Tuning a minibinder against urease subunit gamma

The target is the gamma subunit of urease, the enzyme that breaks down urea. Its binding site is a largely helical surface, where hydrophobic side chains lie among charged ones and loops line the edges.

Target sequence: MQLTPHEQERLLIHVAADVAEKRRARGVKLNHPEVVALITAHILEGARDGRSVGELMSSGRKLIQRDEVMEGIPEMIHDVQVEATFPDGTKLVTVHEPII

The starting design is a helical minibinder of 80 residues: SDEQREQMKKALKKLYKKIVRAFIEYGRGRMSKEEQYAVAKDFAELIKERAKGIPALREAAEDADEIFEEAWEEVEKELQ

In silico complex, binder last:
């Protein structure tokens, strides 16, 4: 099976998100890269499913609660930007202040 | 193939550089450089172990420790 460079990066992002989710499920407080991986994977999957940019911007802010992350993380993550492929083309999704 | 392996190694290094950059930025004023390295390495190790179970990633995972060290060094230079 051959993967393009873009597909390879996406596969690795999903691996990182799987690792982060297993840590969250065990009650481990998440750090910066784990939060970004989870949000990024959520956006990539939603785009592939045909959800709108606006819908994903909203759902991306509901994915991770403040009490699930290490102290200081919510204030460090201002935006998560994901270039995602939708059925009708590639678009940039920006989740602003993803941890309320 | 050799091309597939090289491409996947580049992708893994790109992911590791994002992780390293994030931990260095989080750690400024919070933890020593040694501590920043340790937490970034811990996450990279979890990714490496997960990747070993995925055929498309297994060859890149064999080189993951070297790739992480390269990523750490490159990010340090980029942030200086």
């Amino acid at each position: 099976m051959q993967l393009t460079p873009h597909e390879q990066e996406r596969l690795l992002i999903h691996v990182a998100a799987d690792v982060a989710e297993k840590r969250r499920a065990r009650g481990v407080k998440l750090n910066h890269p784990e939060v970004v991986a989870l949000i990024t994977a959520h956006i990539l999957e939603g785009a592939r499913d045909g959800r709108s940019v606006g819908e994903l911007m909203s759902s991306g802010r509901k994915l991770i609660q403040r009490d699930e992350v290490m102290e200081g993380i919510p204030e460090m993550i201002h935006d998560v930007q994901v270039e995602a492929t939708f059925p009708d083309g590639t678009k940039l999704v920006t989740v602003h202040e993803p941890i309320i | 193939s050799d091309e597939q392996r090289e491409q996947m190694k580049k992708a893994l290094k790109k992911l590791y550089k994002k992780i390293v950059r994030a931990f260095i930025e989080y750690g400024r004023g919070r933890m020593s450089k040694e501590e920043q390295y340790a937490v970034a390495k811990d996450f990279a190790e979890l990714i490496k172990e997960r990747a070993k179970g995925i055929p498309a990633l297994r060859e890149a995972a064999e080189d993951a420790d070297e790739i992480f060290e390269e990523a750490w060094e490159e990010v340090e230079k980029e942030l200086q």

Every structure and every verdict on binding here comes from computation rather than experiment.

The binder's first helix runs from target Q2 and Q8, past L12 and P33, to the region around M70. Its second helix lies against target A16, V19 and R23, and its third touches target L11 and L12. Each mutant is made from the best design so far, called the template, and compared with it.

Mutant 1. The I19M/L57K mutant is predicted to be less able to bind the target than the starting design. In the template, binder I19 on helix 1 rests against target P33, and binder L57 on helix 3 meets target L11 and L12. A charged lysine plausibly suits those leucines poorly, but the mutant cannot be placed reliably on the target, and either mutation could be responsible. Neither is kept.

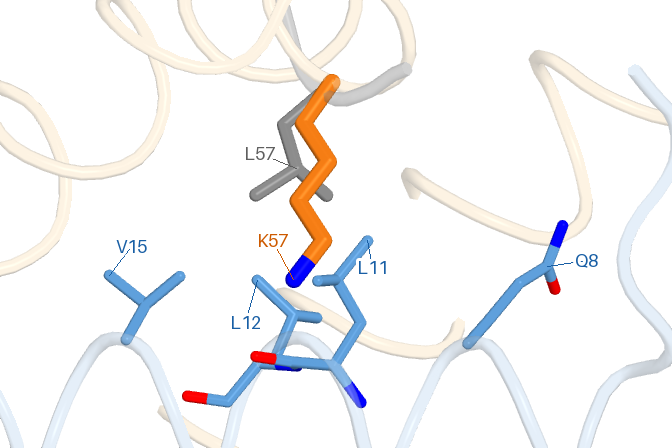
L57K laid onto the template's pose, with the old side chain in gray, the new one in orange and target Q8, L11, L12 and V15 in blue. Only one of the repeated predictions is pictured each time, with dashes for its possible hydrogen bonds; a bond that most other predictions lack is treated as absent in the text.

Mutant 2. Modeling suggests that R30V loosens binding relative to the template. Binder R30 sits in a loop and only grazes target G72 and M76. With valine there, the binder's placement becomes uncertain, which such faint contacts do little to explain. The arginine stays.

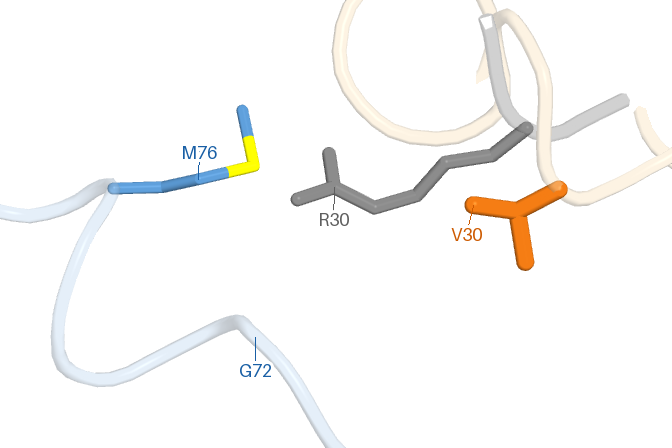
R30V in the binder's loop, with target G72 and M76.

Mutant 3. Here is the call for L12V/F43Y: predicted binding is up sharply. On helix 1, the smaller V12 still touches the target's own L12. On helix 2, Y43 keeps the phenylalanine's contacts with target V19, P33 and E34 and adds a hydrogen bond to the backbone of target A16. Binder Y26 also picks up target N31. The new hydrogen bond is an appealing explanation, although this pair alone cannot assign credit. Both mutations enter the template.

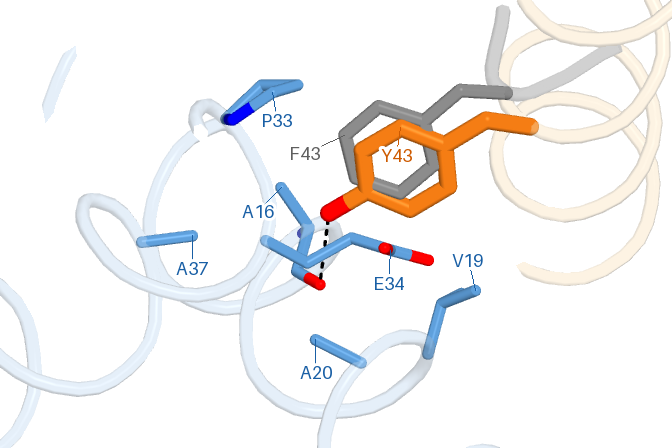
F43Y among target A16, V19, A20, P33, E34 and A37.

Mutant 4. Once Y43G/I47M is introduced, the design is expected to become a much weaker binder. Glycine removes the ring and hydroxyl of binder Y43 and tends to destabilize helices. Methionine puts a more flexible chain where binder I47 meets target A16 and V19. Losing the ring seems the likelier problem, but the mutations come together and yield no dependable complex. Both are dropped.

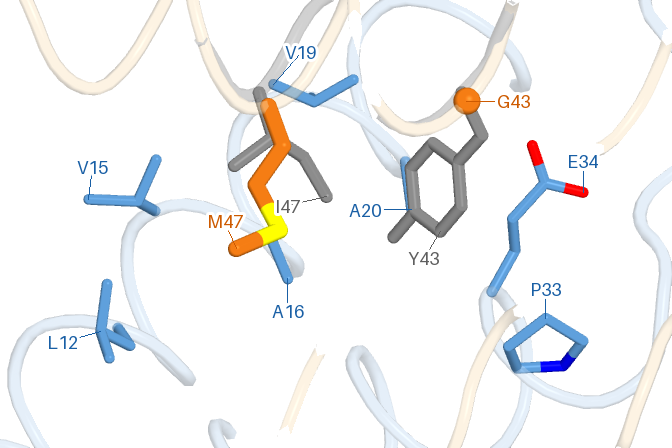
Y43G/I47M laid onto the template's pose, near target A16, V19, P33 and E34.

Mutant 5. The R30Y mutation is predicted to leave the binder far less able to bind. It trades the flexible, positive loop residue near target G72 and M76 for a neutral aromatic ring. No clear binding arrangement emerges, so the cause stays open, and the template keeps R30.

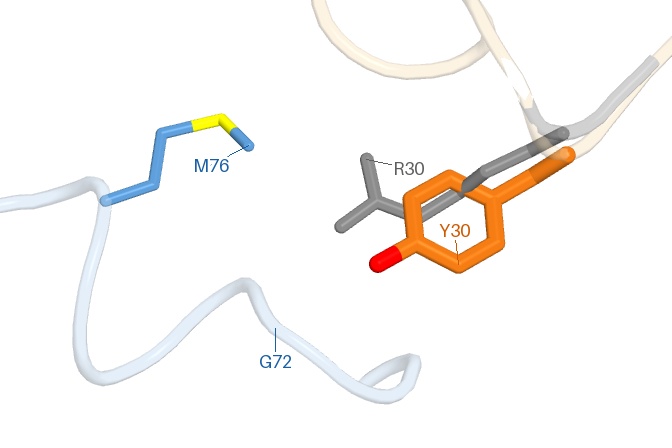
R30Y, shown with target G72 and M76.

Mutant 6. The modeled complex suggests that L46E tightens binding. On helix 2, the binder's leucine lies against target V19 and R23. Glutamate retains the V19 contact and forms salt bridges with target R23 and R26, while binder Y43 gains a contact with that same R23. Glutamate probably suits this border between greasy and charged surface because its carbon stem can cover the valine as its carboxylate reaches the arginines. L46E is carried forward.

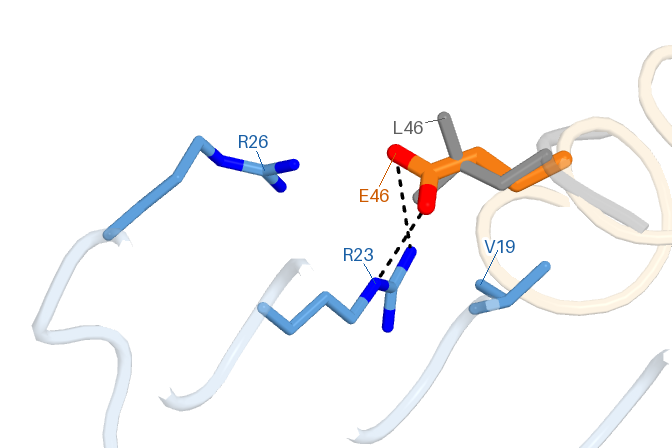
L46E beside target V19, R23 and R26.

Mutant 7. For Y43F, the call is that predicted binding is down. The binder's ring still sits against target V19, R23, P33 and E34, but the hydrogen bond to the A16 backbone disappears. Farther away, binder K14 loses its packing against target E9. Since only a hydroxyl is removed, this comparison supports a role for that group in the gain of mutant 3. Y43 stays.

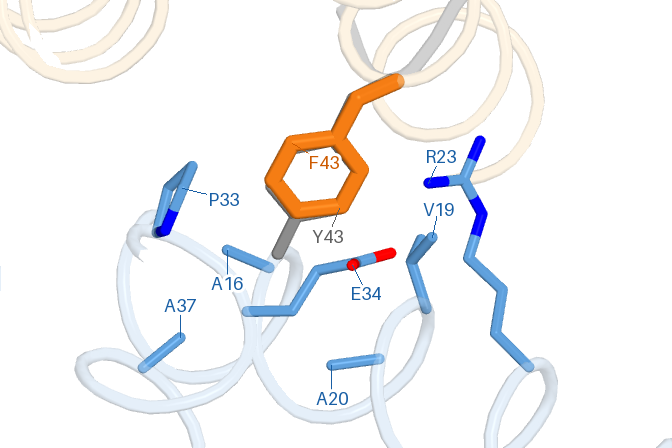
Y43F with target A16, V19, R23, P33 and E34.

Mutant 8. With M8F/Y43F in place, the design becomes a far weaker binder in the prediction. Binder M8 on helix 1 normally leans on target Q8, and the mutant gives no trustworthy pose to inspect. Y43F alone costs less on this same template, so the rigid, bulky phenylalanine at position 8 probably adds to the damage. The template is unchanged.

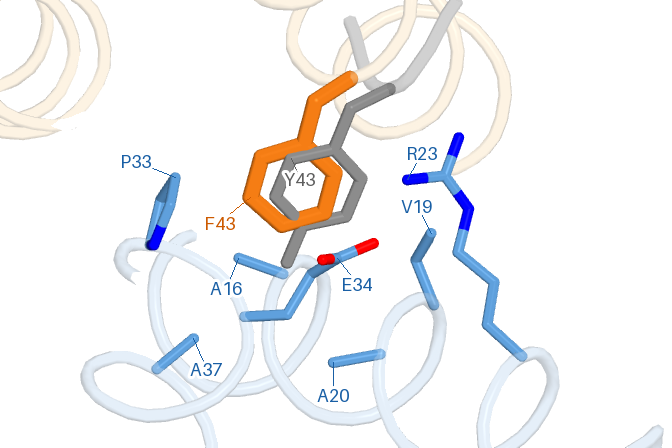
The Y43F half of M8F/Y43F, near target A16, V19, R23 and P33.

Mutant 9. The D63E mutant is expected to be better able to bind the target. This binder position lies on helix 3, and neither aspartate nor glutamate makes a lasting contact with the target, so the interface does not explain the gain. Glutamate generally favors helices more than aspartate does and might steady the binder's fold. D63E joins the template.

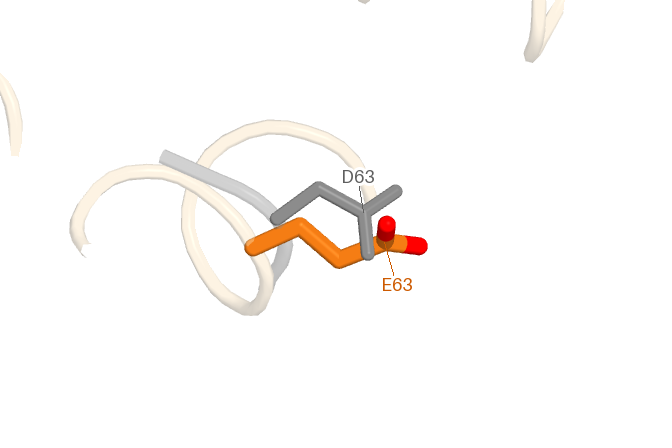
D63E on the binder, with no target residue close enough to be drawn.

Mutant 10. The model suggests that Y43F, now made on the template carrying E63, loosens binding. Phenylalanine again preserves the contacts with target V19, R23, P33 and E34 while giving up the bond to the A16 backbone. This time no contact is lost elsewhere, which strengthens the case for the hydrogen bond itself. The tyrosine is retained.

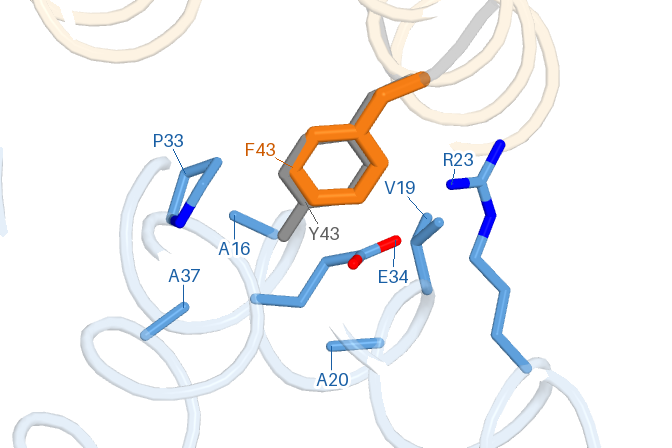
Y43F in the E63 template, with target A16, V19, R23, P33 and E34.

Mutant 11. The call for F23L/D42Y is that computed binding is down. On helix 1, leucine keeps the phenylalanine's contact with target P33 but no longer reaches N31. On helix 2, D42 makes a salt bridge and a backbone hydrogen bond with target R23, which tyrosine merely brushes. Binder Y26 also loses target N31, binder Y43 loses target R23, and binder E46 loses its bridge to target R26. Either mutation could contribute, and neither is kept.

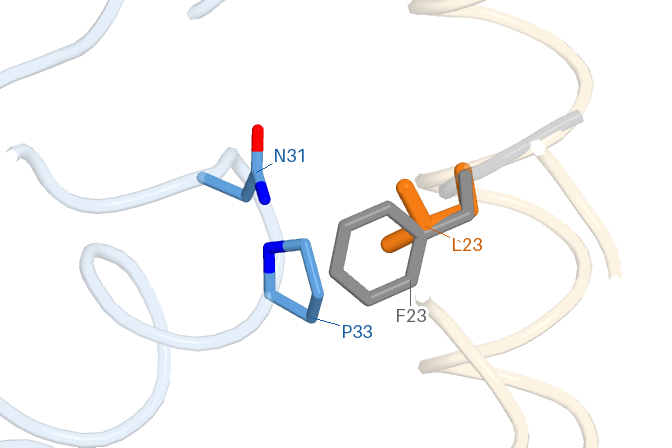
F23L next to target N31 and P33.

Mutant 12. Once I47R/A56G is introduced, the predicted result is a much weaker binder. Arginine brings a long, charged chain to the spot where binder I47 covers target A16 and V19. Binder A56 only skims target M1, L3 and L11, but glycine there could loosen helix 3. Both explanations are tentative, since the mutations are paired and the complex cannot be modeled with confidence. The template stands.

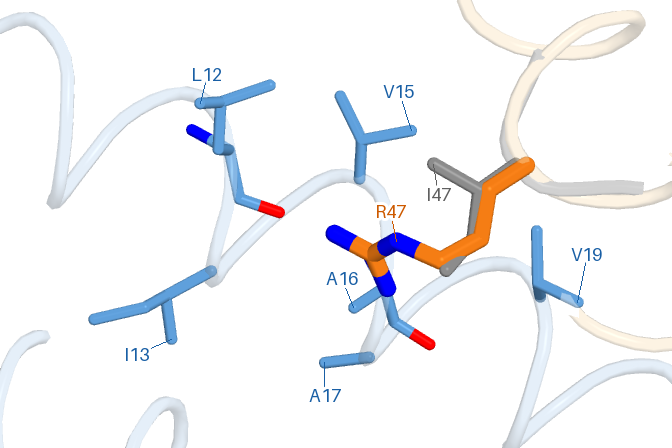
I47R laid onto the template's pose, near target L12, V15, A16 and V19.

Mutant 13. The M8T/K14H pair is predicted to leave the design less able to bind. Both positions are on binder helix 1. Threonine replaces methionine's packing against target Q8 with a hydrogen bond. K14 lies along target E9 and forms a salt bridge with it, whereas the shorter, mostly neutral histidine hardly reaches it. The lost charge pair may outweigh the new bond, though the effects are not separated. Both mutations are discarded.

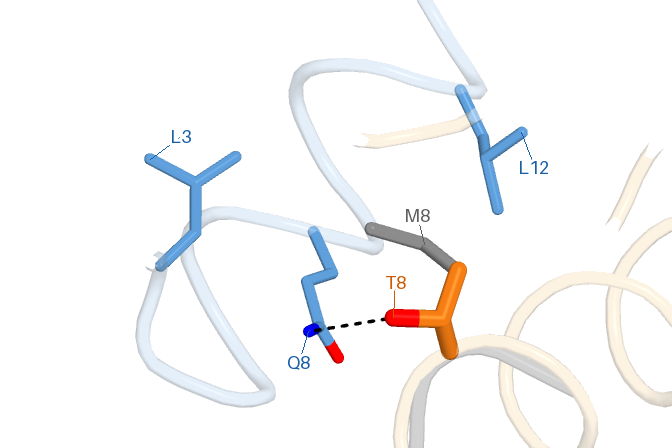
M8T with target L3, Q8 and L12.

Mutant 14. The modeled complex suggests that R30Y, on the current template, greatly loosens binding. Arginine lightly touches target E71, G72 and M76, while tyrosine finds no consistent partner. Binder Y26 also loses target N31, and binder D42 loses its backbone hydrogen bond with target R23. Since valine is also disfavored here, R30 may help shape the loop or position the neighboring helices.

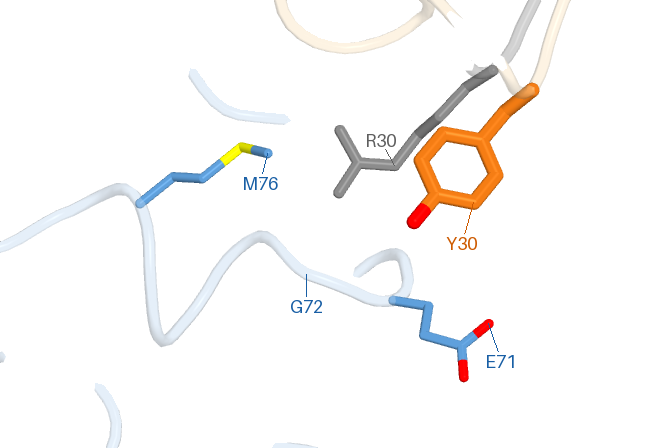
R30Y, shown with target E71, G72 and M76.

Mutant 15. Here is the call for Y26F: predicted binding is down steeply. This ring on binder helix 1 still nestles against target N31, M70, I73 and M76, but its hydrogen bond to the backbone of target E71 is gone. As at binder position 43, the hydroxyl appears to supply an anchor that packing alone cannot replace. Y26 stays.

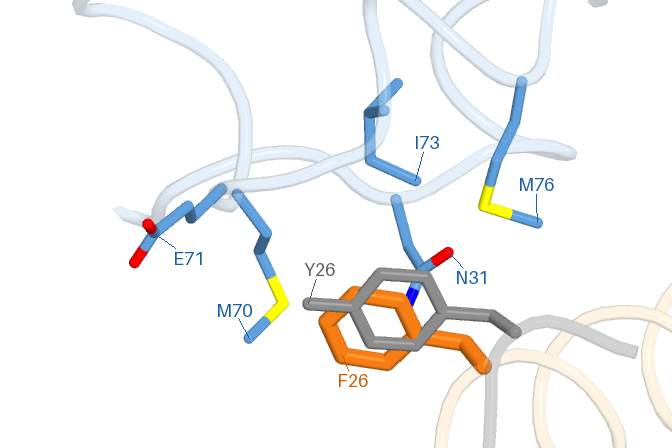
Y26F among target N31, M70, E71, I73 and M76.

Mutant 16. With F23R introduced, the design is expected to become a far weaker binder. The new arginine on helix 1 touches target N31 and P33 just as phenylalanine does, so the contact partners do not explain the drop. A flat aromatic face plausibly fits against proline better than a flexible, charged chain. F23 is retained.

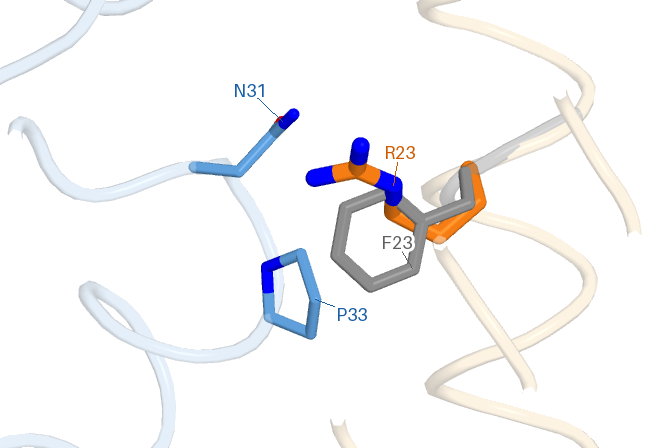
F23R beside target N31 and P33.

The best design overall is mutant 9, which carries L12V/F43Y/L46E/D63E. It is predicted to bind far better than the starting design, and its interface is modeled with confidence.

Final sequence: SDEQREQMKKAVKKLYKKIVRAFIEYGRGRMSKEEQYAVAKDYAEEIKERAKGIPALREAAEEADEIFEEAWEEVEKELQ

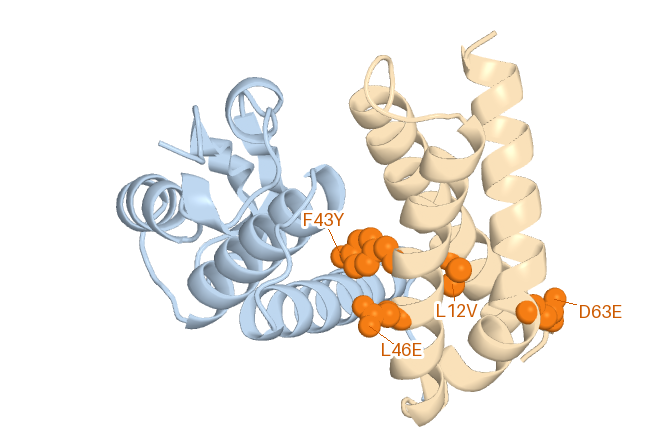
The whole final complex, with the target in pale blue, the binder in pale orange and the side chains that differ from the start as orange spheres.

So what does this target want from a binder? The predictions favor tyrosines at binder positions 26 and 43, each packing its ring against the surface and hydrogen bonding to the target backbone, at E71 and A16 respectively. They also favor phenylalanine at binder position 23, against target N31 and P33. Binder M8, V12, I19, I47 and L57 supply further nonpolar packing, although these positions are only changed in pairs and their individual needs are less certain.

Where the target is charged, the models mostly favor a complementary partner. The clearest case is binder E46, facing target R23 and R26. The bridges from binder D42 to target R23 and from binder K14 to target E9 fit the same pattern. Away from the main contacts, the predictions prefer arginine at binder position 30 and glutamate over aspartate at 63.

The computed results argue against removing either anchoring tyrosine's hydroxyl or replacing the loop arginine just because it looks idle. More tentatively, they discourage glycine in the helices and positive charges at binder positions 23, 47 and 57, where the favored design meets the target with hydrophobic side chains.